# Fitting a nanobody to a mycobacterial DUF732 protein

The surface this nanobody covers joins a helix, a patch of sheet and neighbouring loops. It belongs to a DUF732 domain-containing protein from Mycobacterium, possibly shown here as a single domain.

Target sequence: MALLAIGYAPAPAAHADATENLLSAVAQARAGTSCGALRPNPVVDQVAAKINQSTQDYMEHRATQTPLYDPLTGLKILGYGGSKASLLQGASTSDADSIKALILQGYNKIPDCTFADIGANMQQNERTGYWLTAVVLAGP

Starting nanobody: QVQLVESGGGLVQPGRSLRLSCAASGYTGKIFKMAWYRQAPGKQRELVASIFKIGIPEYADSVKGRFTISRDNGKNTVYLQMNSLKPEDTAVYYCNVNDDDYWGQGTQVTVSS

Folding the sequences together gives this model.
Amino acid sequence: MALLAIGYAPAPAAHADATENLLSAVAQARAGTSCGALRPNPVVDQVAAKINQSTQDYMEHRATQTPLYDPLTGLKILGYGGSKASLLQGASTSDADSIKALILQGYNKIPDCTFADIGANMQQNERTGYWLTAVVLAGP
Amino acid sequence: QVQLVESGGGLVQPGRSLRLSCAASGYTGKIFKMAWYRQAPGKQRELVASIFKIGIPEYADSVKGRFTISRDNGKNTVYLQMNSLKPEDTAVYYCNVNDDDYWGQGTQVTVSS
């Protein structure tokens, strides 16, 4: 194999870029509402990532338990002080369409001004090529 | 008190189509995966197709390109569109939720001239 015959970006960098695009898309949708901006929050990010990974583990038969689906439990375990949370998810063979799917699913949640914080994660499943998106919205 | 009710089976000629449906009721948890299995006489039950809550489908090699799985998350209902049916598709078809060990009565599909 020539030195650069397989020269594509490592998966972690591609996931970080896609996650930043996801956050920007939600922020843009939120800006079109009467609500204040959502604050990115590292604890909420961790919950989104754990949920996204549990979905992949279930799909790949690495876990027999169904995926995590309640973001509030994970937030409380990690010390988030609020009591409100919502999970938004999307999937598609392209990262842009996976983000679009999540925005459409969240049409009632993104304009809910009681959410103050956001965490996000995008991952691509190597076997299927599907991009999986997860967003956690959280508030007091 | 989970109930799985399969319907849509029948006797058809090779090359024809059928559409199966299955409604899950009494399920109190989240449904992350719905699937269709089939069992022919004297054979083990085998996976035909599955679909995850997030919309990603998977198919057995023997049905790819002929069968399409879909679901309505709001109704906990899974569908199987079966096109270009062959005699080897003859079986009782069962739906399944989350790979749990609950099974309905199934619906008979018979493909014969």

Residues are numbered sequentially along each chain, without an antibody numbering scheme. All structures and outcomes here are computed, and no affinity is measured.

Swaps are always in the nanobody, and each design is compared with the baseline, the best design so far.

## Design 1

Problem: What does F52W, which enlarges an aromatic side chain in CDR2, do to the complex?

Solution: It is predicted to destabilize the complex. Tryptophan lies against Y58 and M59 of the target helix, just as phenylalanine does. The extra bulk finds no new partner and may be harder to accommodate.

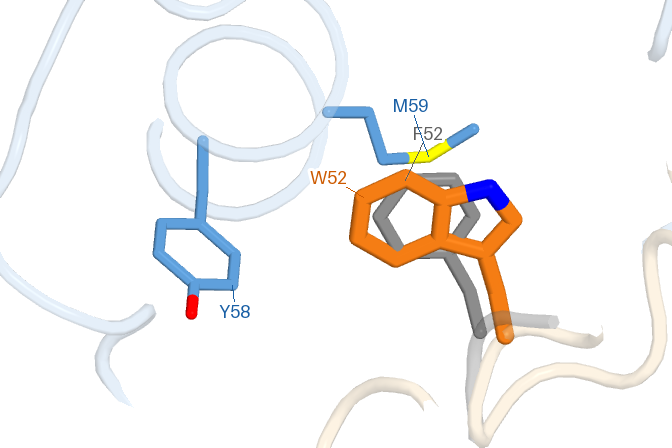
F52W beside target Y58 and M59, with the old side chain gray, the new one orange and target residues blue. Throughout, dashed lines are the polar contacts of just the one model drawn; the text counts only contacts that most of the models share.

## Design 2

Problem: How does the nanobody fare with K30E in CDR1 and F52N in CDR2?

Solution: Predicted affinity decreases sharply, and the model cannot place the nanobody reliably. In the baseline, K30 rests on target Y69 and F52 on target Y58 and M59. Reversing a charge or losing a nonpolar ring could each be costly, but their effects cannot be separated.

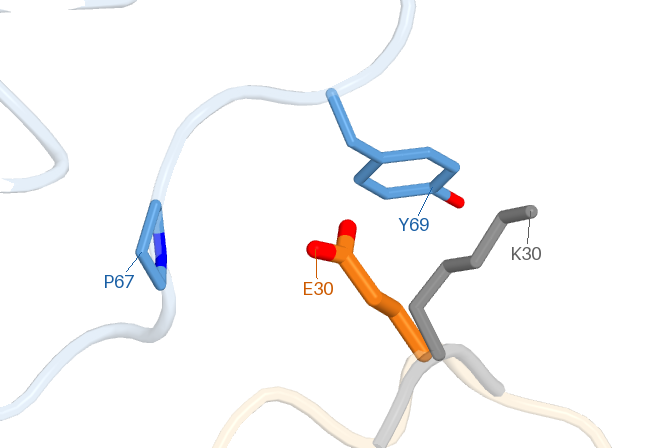
K30E near target P67 and Y69, with the variant laid onto the baseline's pose.

## Design 3

Problem: What follows when K30V and E58Q remove a charge from both CDR1 and CDR2?

Solution: Predicted affinity is essentially unchanged, so the baseline stays. Valine keeps the contact with target Y69, which nanobody K53 now also reaches. Glutamine gives up the salt bridge to target R127 and only grazes that residue, M59 and H61. Either the bridge is dispensable here or other changes offset its loss.

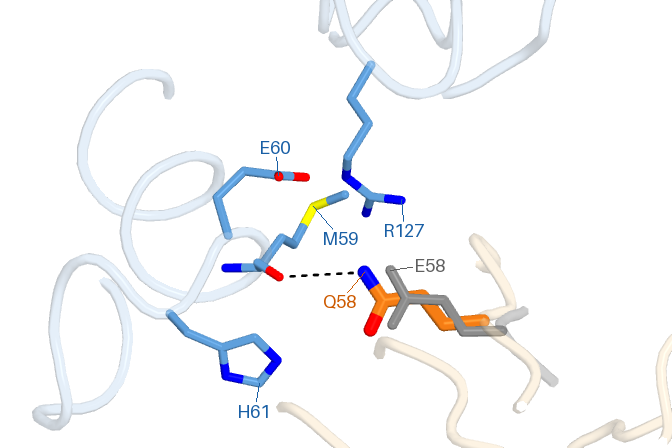
E58Q with target M59, E60, H61 and R127.

## Design 4

Problem: What is the effect of K33Y in CDR1 together with E58M in CDR2?

Solution: The predicted effect is negative. Tyrosine keeps lysine's contact with target Y58 and adds packing and a hydrogen bond to target R62, which also forms a salt bridge with nanobody D99. However, methionine cannot pair with target R127, and nanobody I54 leaves target L132. Neither swap can be blamed alone.

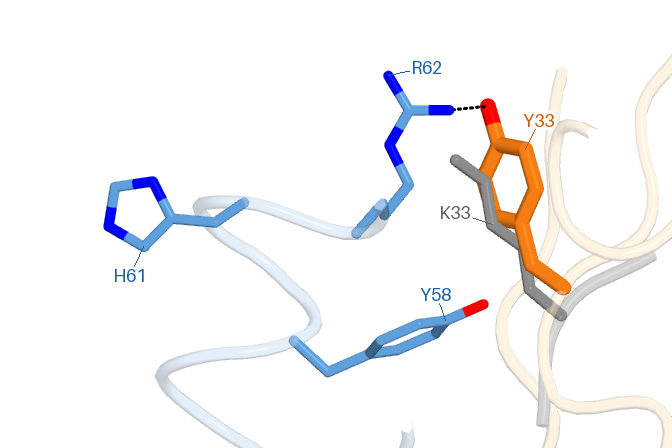
K33Y with target Y58, H61 and R62.

## Design 5

Problem: How does the CDR2 charge reversal E58K affect binding?

Solution: It is predicted to diminish binding. The salt bridge to target R127 gives way to two positive charges close together. Their repulsion probably outweighs a new contact between nanobody F32 and target Y58.

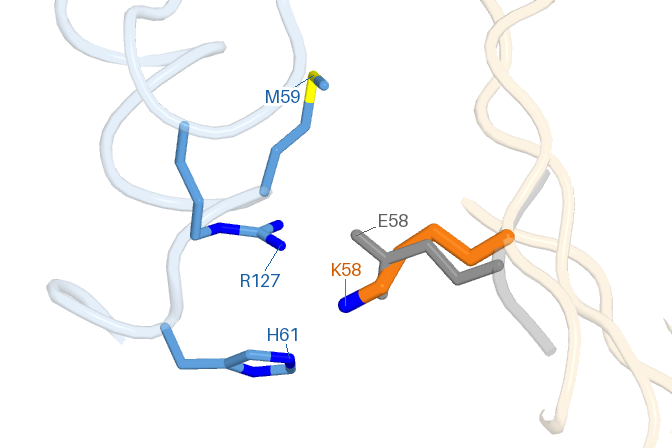
E58K with target M59, H61 and R127.

## Design 6

Problem: What happens when F52L trades the CDR2 ring for a branched aliphatic side chain?

Solution: Predicted affinity increases, and this design becomes the baseline. Leucine keeps both helix partners, target Y58 and M59, while nanobody I54 loses target L132. The contacts alone do not explain the gain, but the order of leucine, phenylalanine and then tryptophan suggests that less bulk fits better.

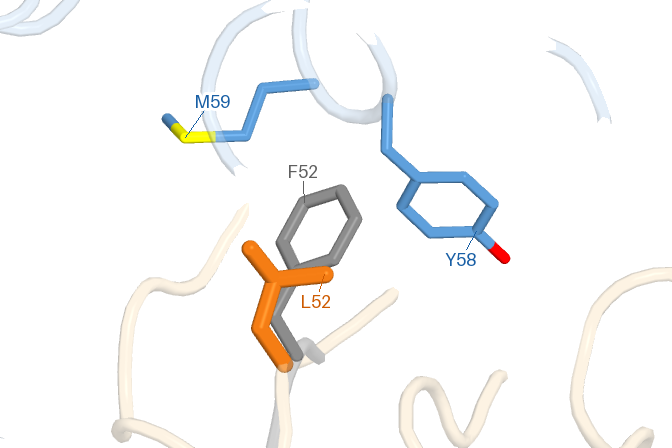
F52L against target Y58 and M59.

## Design 7

Problem: Does I56L, an exchange of isomers in CDR2, matter?

Solution: Predicted affinity is far lower, and no dependable binding arrangement emerges. Isoleucine sits among target M59, A91 and Y130, linking helix and sheet. Leucine is similarly hydrophobic but branches one carbon farther out, so shape seems to matter at this spot.

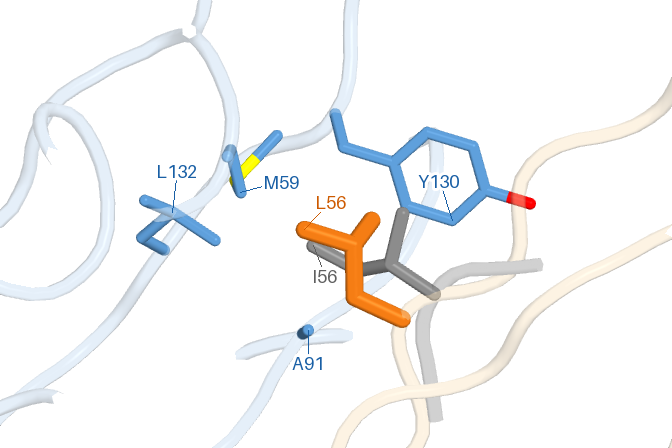
I56L with target M59, A91, Y130 and L132.

## Design 8

Problem: What comes of shortening a CDR2 side chain by one carbon with I54V?

Solution: The swap is predicted to destabilize the complex. Valine touches the same target strand residues as isoleucine, Q89 and A91, but presumably fills the space above them less completely.

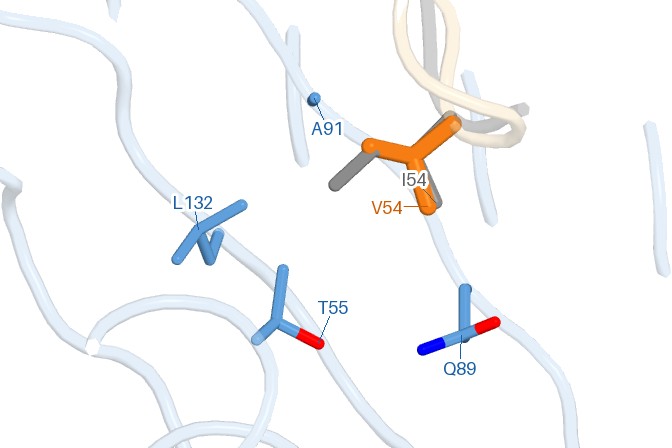
I54V with target T55, Q89, A91 and L132.

## Design 9

Problem: How do K30R in CDR1 and N98H in CDR3 perform together?

Solution: They are predicted to boost binding, and both enter the baseline. Arginine inherits lysine's contact with target Y69, histidine inherits asparagine's with target T66, and nanobody L52 loses target Y58. The larger, flat groups may cover the target loop better, though neither swap earns individual credit.

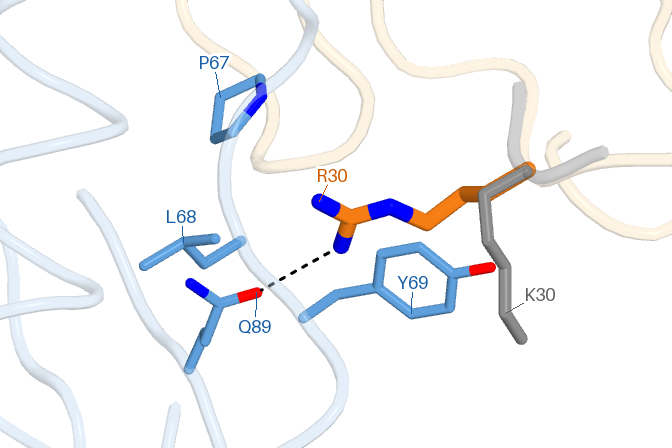
K30R with target P67, L68, Y69 and Q89.

## Design 10

Problem: With R30 and H98 in the nanobody, what does restoring the CDR2 ring through L52F do?

Solution: The predicted effect is strongly negative. Leucine touches only target M59, whereas phenylalanine also reaches target Y58. Nanobody I54 regains target L132, but nanobody P57 loses target Y130. The ring may nudge CDR2 out of its preferred seat, and added contacts do not compensate.

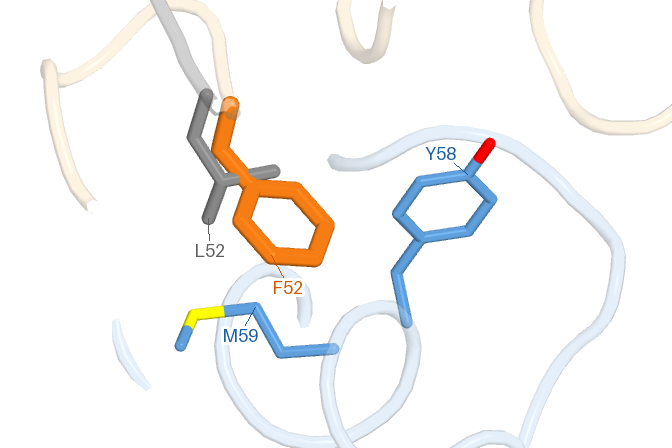
L52F beside target Y58 and M59.

## Design 11

Problem: How does the interface respond to I54L, which moves a branch point in CDR2?

Solution: The predicted effect is neutral, and the baseline keeps isoleucine. Leucine covers the same target residues, Q89 and A91. Taken with the valine result, this suggests that size matters more than branching here.

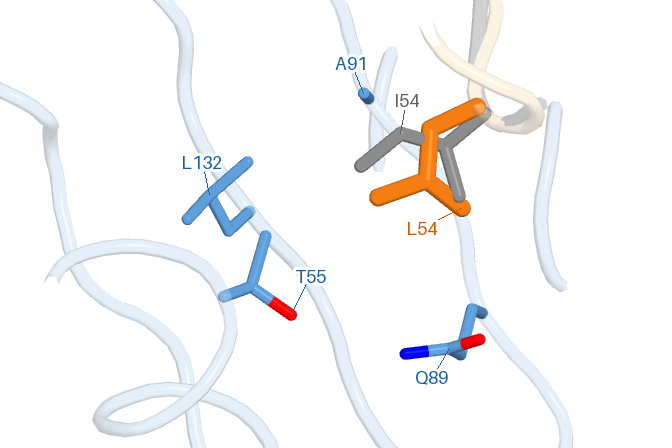
I54L with target T55, Q89, A91 and L132.

## Design 12

Problem: What does an aromatic ring in CDR1, introduced by K33F, bring?

Solution: Predicted affinity decreases steeply. Lysine lies along target Y58; phenylalanine also reaches target T66, and the nanobody shifts. Its F32 leaves target Y58 and P67 for Y69, which its R30 no longer touches. Nanobody S50 gains a hydrogen bond to target Y58 and L52 meets target P67, yet the ring seems to displace a better arrangement.

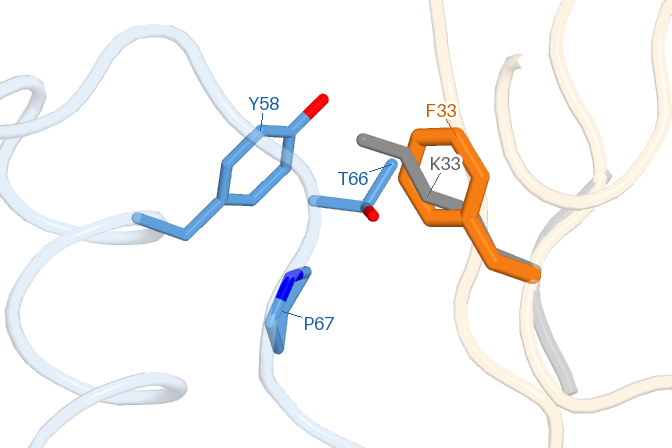
K33F with target Y58, T66 and P67, with the old binder laid onto the new pose.

## Design 13

Problem: What is the result of E58D, a shorter acid in CDR2?

Solution: Predicted affinity is lower. Aspartate preserves the salt bridge to target R127, and nanobody I56 gains target L132, so the contacts offer no clear cause. The shorter reach may make the pairing less comfortable.

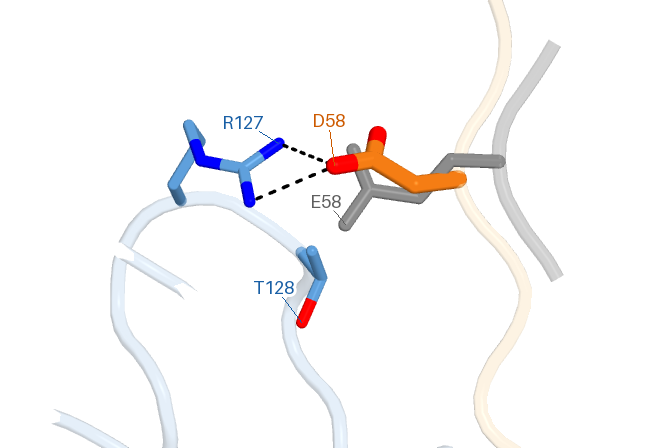
E58D near target R127 and T128.

## Design 14

Problem: What changes when P57K replaces a proline in CDR2?

Solution: The swap is predicted to stabilize the complex and joins the baseline. Proline's packing on target Y130 becomes a backbone hydrogen bond to that residue, and nanobody E58 now also rests on target T128. Proline is rigid and lacks an amide hydrogen, so the gain may owe more to freeing the backbone than to lysine's charge.

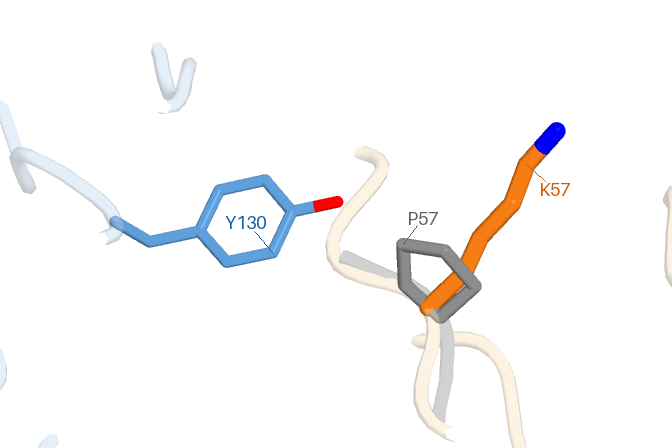
P57K beside target Y130.

## Design 15

Problem: How does I54V fare now that CDR2 carries K57?

Solution: Predicted affinity decreases again. Valine retains target Q89 and A91, and nanobody I56 picks up target L132. The same result in two backgrounds supports the idea that valine is too small.

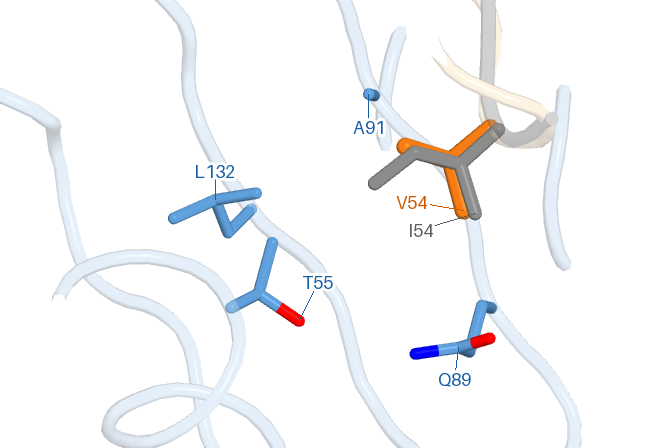
I54V with target T55, Q89, A91 and L132.

## Design 16

Problem: What do two valines in CDR1, R30V and F32V, do to binding?

Solution: They are predicted to diminish binding greatly. In the baseline, R30 lies on target Y69 and hydrogen-bonds to the backbone of target P67, while F32 spans target Y58, T66 and P67. In the shifted complex, V32 rests on target Y69 and V30 only brushes it.

CDR2 loses its contacts from L52 to target M59 and from I56 and K57 to target Y130. New ones, from K33 to target T66 and from S50 and L52 to target Y58, do not compensate. V30 is tolerated in design 3, which casts suspicion on losing F32, but neither swap is isolated.

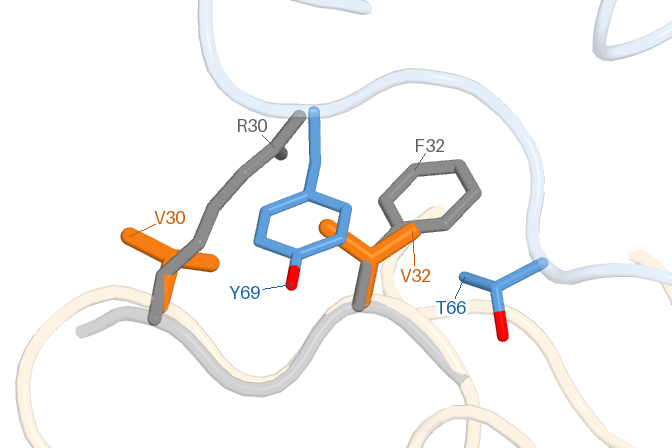
R30V and F32V near target T66 and Y69, with the old binder laid onto the new pose.

## Design 17

Problem: What does the CDR1 swap K33Y do on its own?

Solution: Predicted affinity is much lower. Lysine touches only target Y58, while tyrosine spreads onto T66 and P67 as the nanobody moves. Nanobody F32 trades target Y58 and T66 for Y69 and L87, and R30 loses target Y69, although S50 gains a backbone hydrogen bond to target Y58. As with phenylalanine, the ring appears to compete for the place F32 occupies.

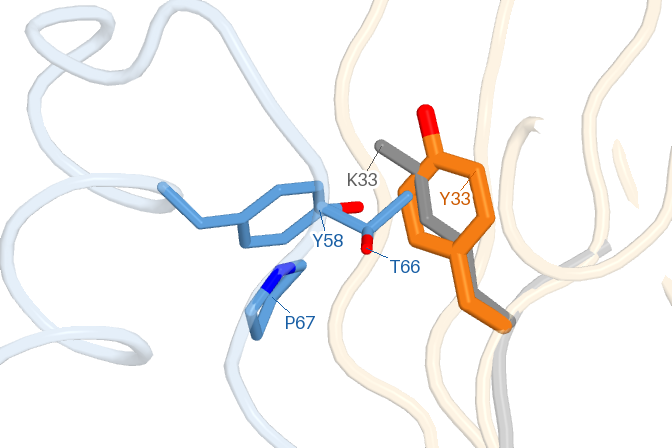
K33Y with target Y58, T66 and P67, with the old binder laid onto the new pose.

## What the target wants

Design 14 is the best overall, carrying K30R, F52L, P57K and N98H. Its interface is modelled with confidence, and its predicted affinity is far higher than that of the starting nanobody.

Final nanobody: QVQLVESGGGLVQPGRSLRLSCAASGYTGRIFKMAWYRQAPGKQRELVASILKIGIKEYADSVKGRFTISRDNGKNTVYLQMNSLKPEDTAVYYCNVHDDDYWGQGTQVTVSS

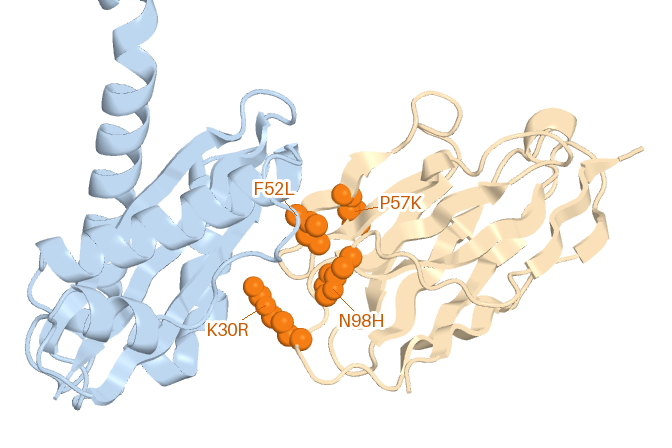
The final complex, with the target pale blue, the binder pale orange and side chains that differ from the start as orange spheres.

In CDR2, the predictions favor closely fitted aliphatic side chains: leucine at 52 against target M59, isoleucine or leucine at 54 over target Q89 and A91, and isoleucine at 56 among target M59, A91 and Y130. They also favor lysine over proline at 57, with a backbone hydrogen bond to target Y130. Glutamate at 58 suits target R127, though glutamine is tolerated alongside V30.

In CDR1, they favor keeping phenylalanine at 32 across target Y58, T66 and P67, and slender lysine at 33 along target Y58. Arginine at 30, by target P67 and Y69, and histidine at 98 in CDR3, on target T66, are favored as a pair.

The predictions argue against aromatic rings at nanobody positions 33 and 52, valine at 54, leucine at 56, and lysine or aspartate at 58. They also disfavor combining K30E with F52N, or R30V with F32V.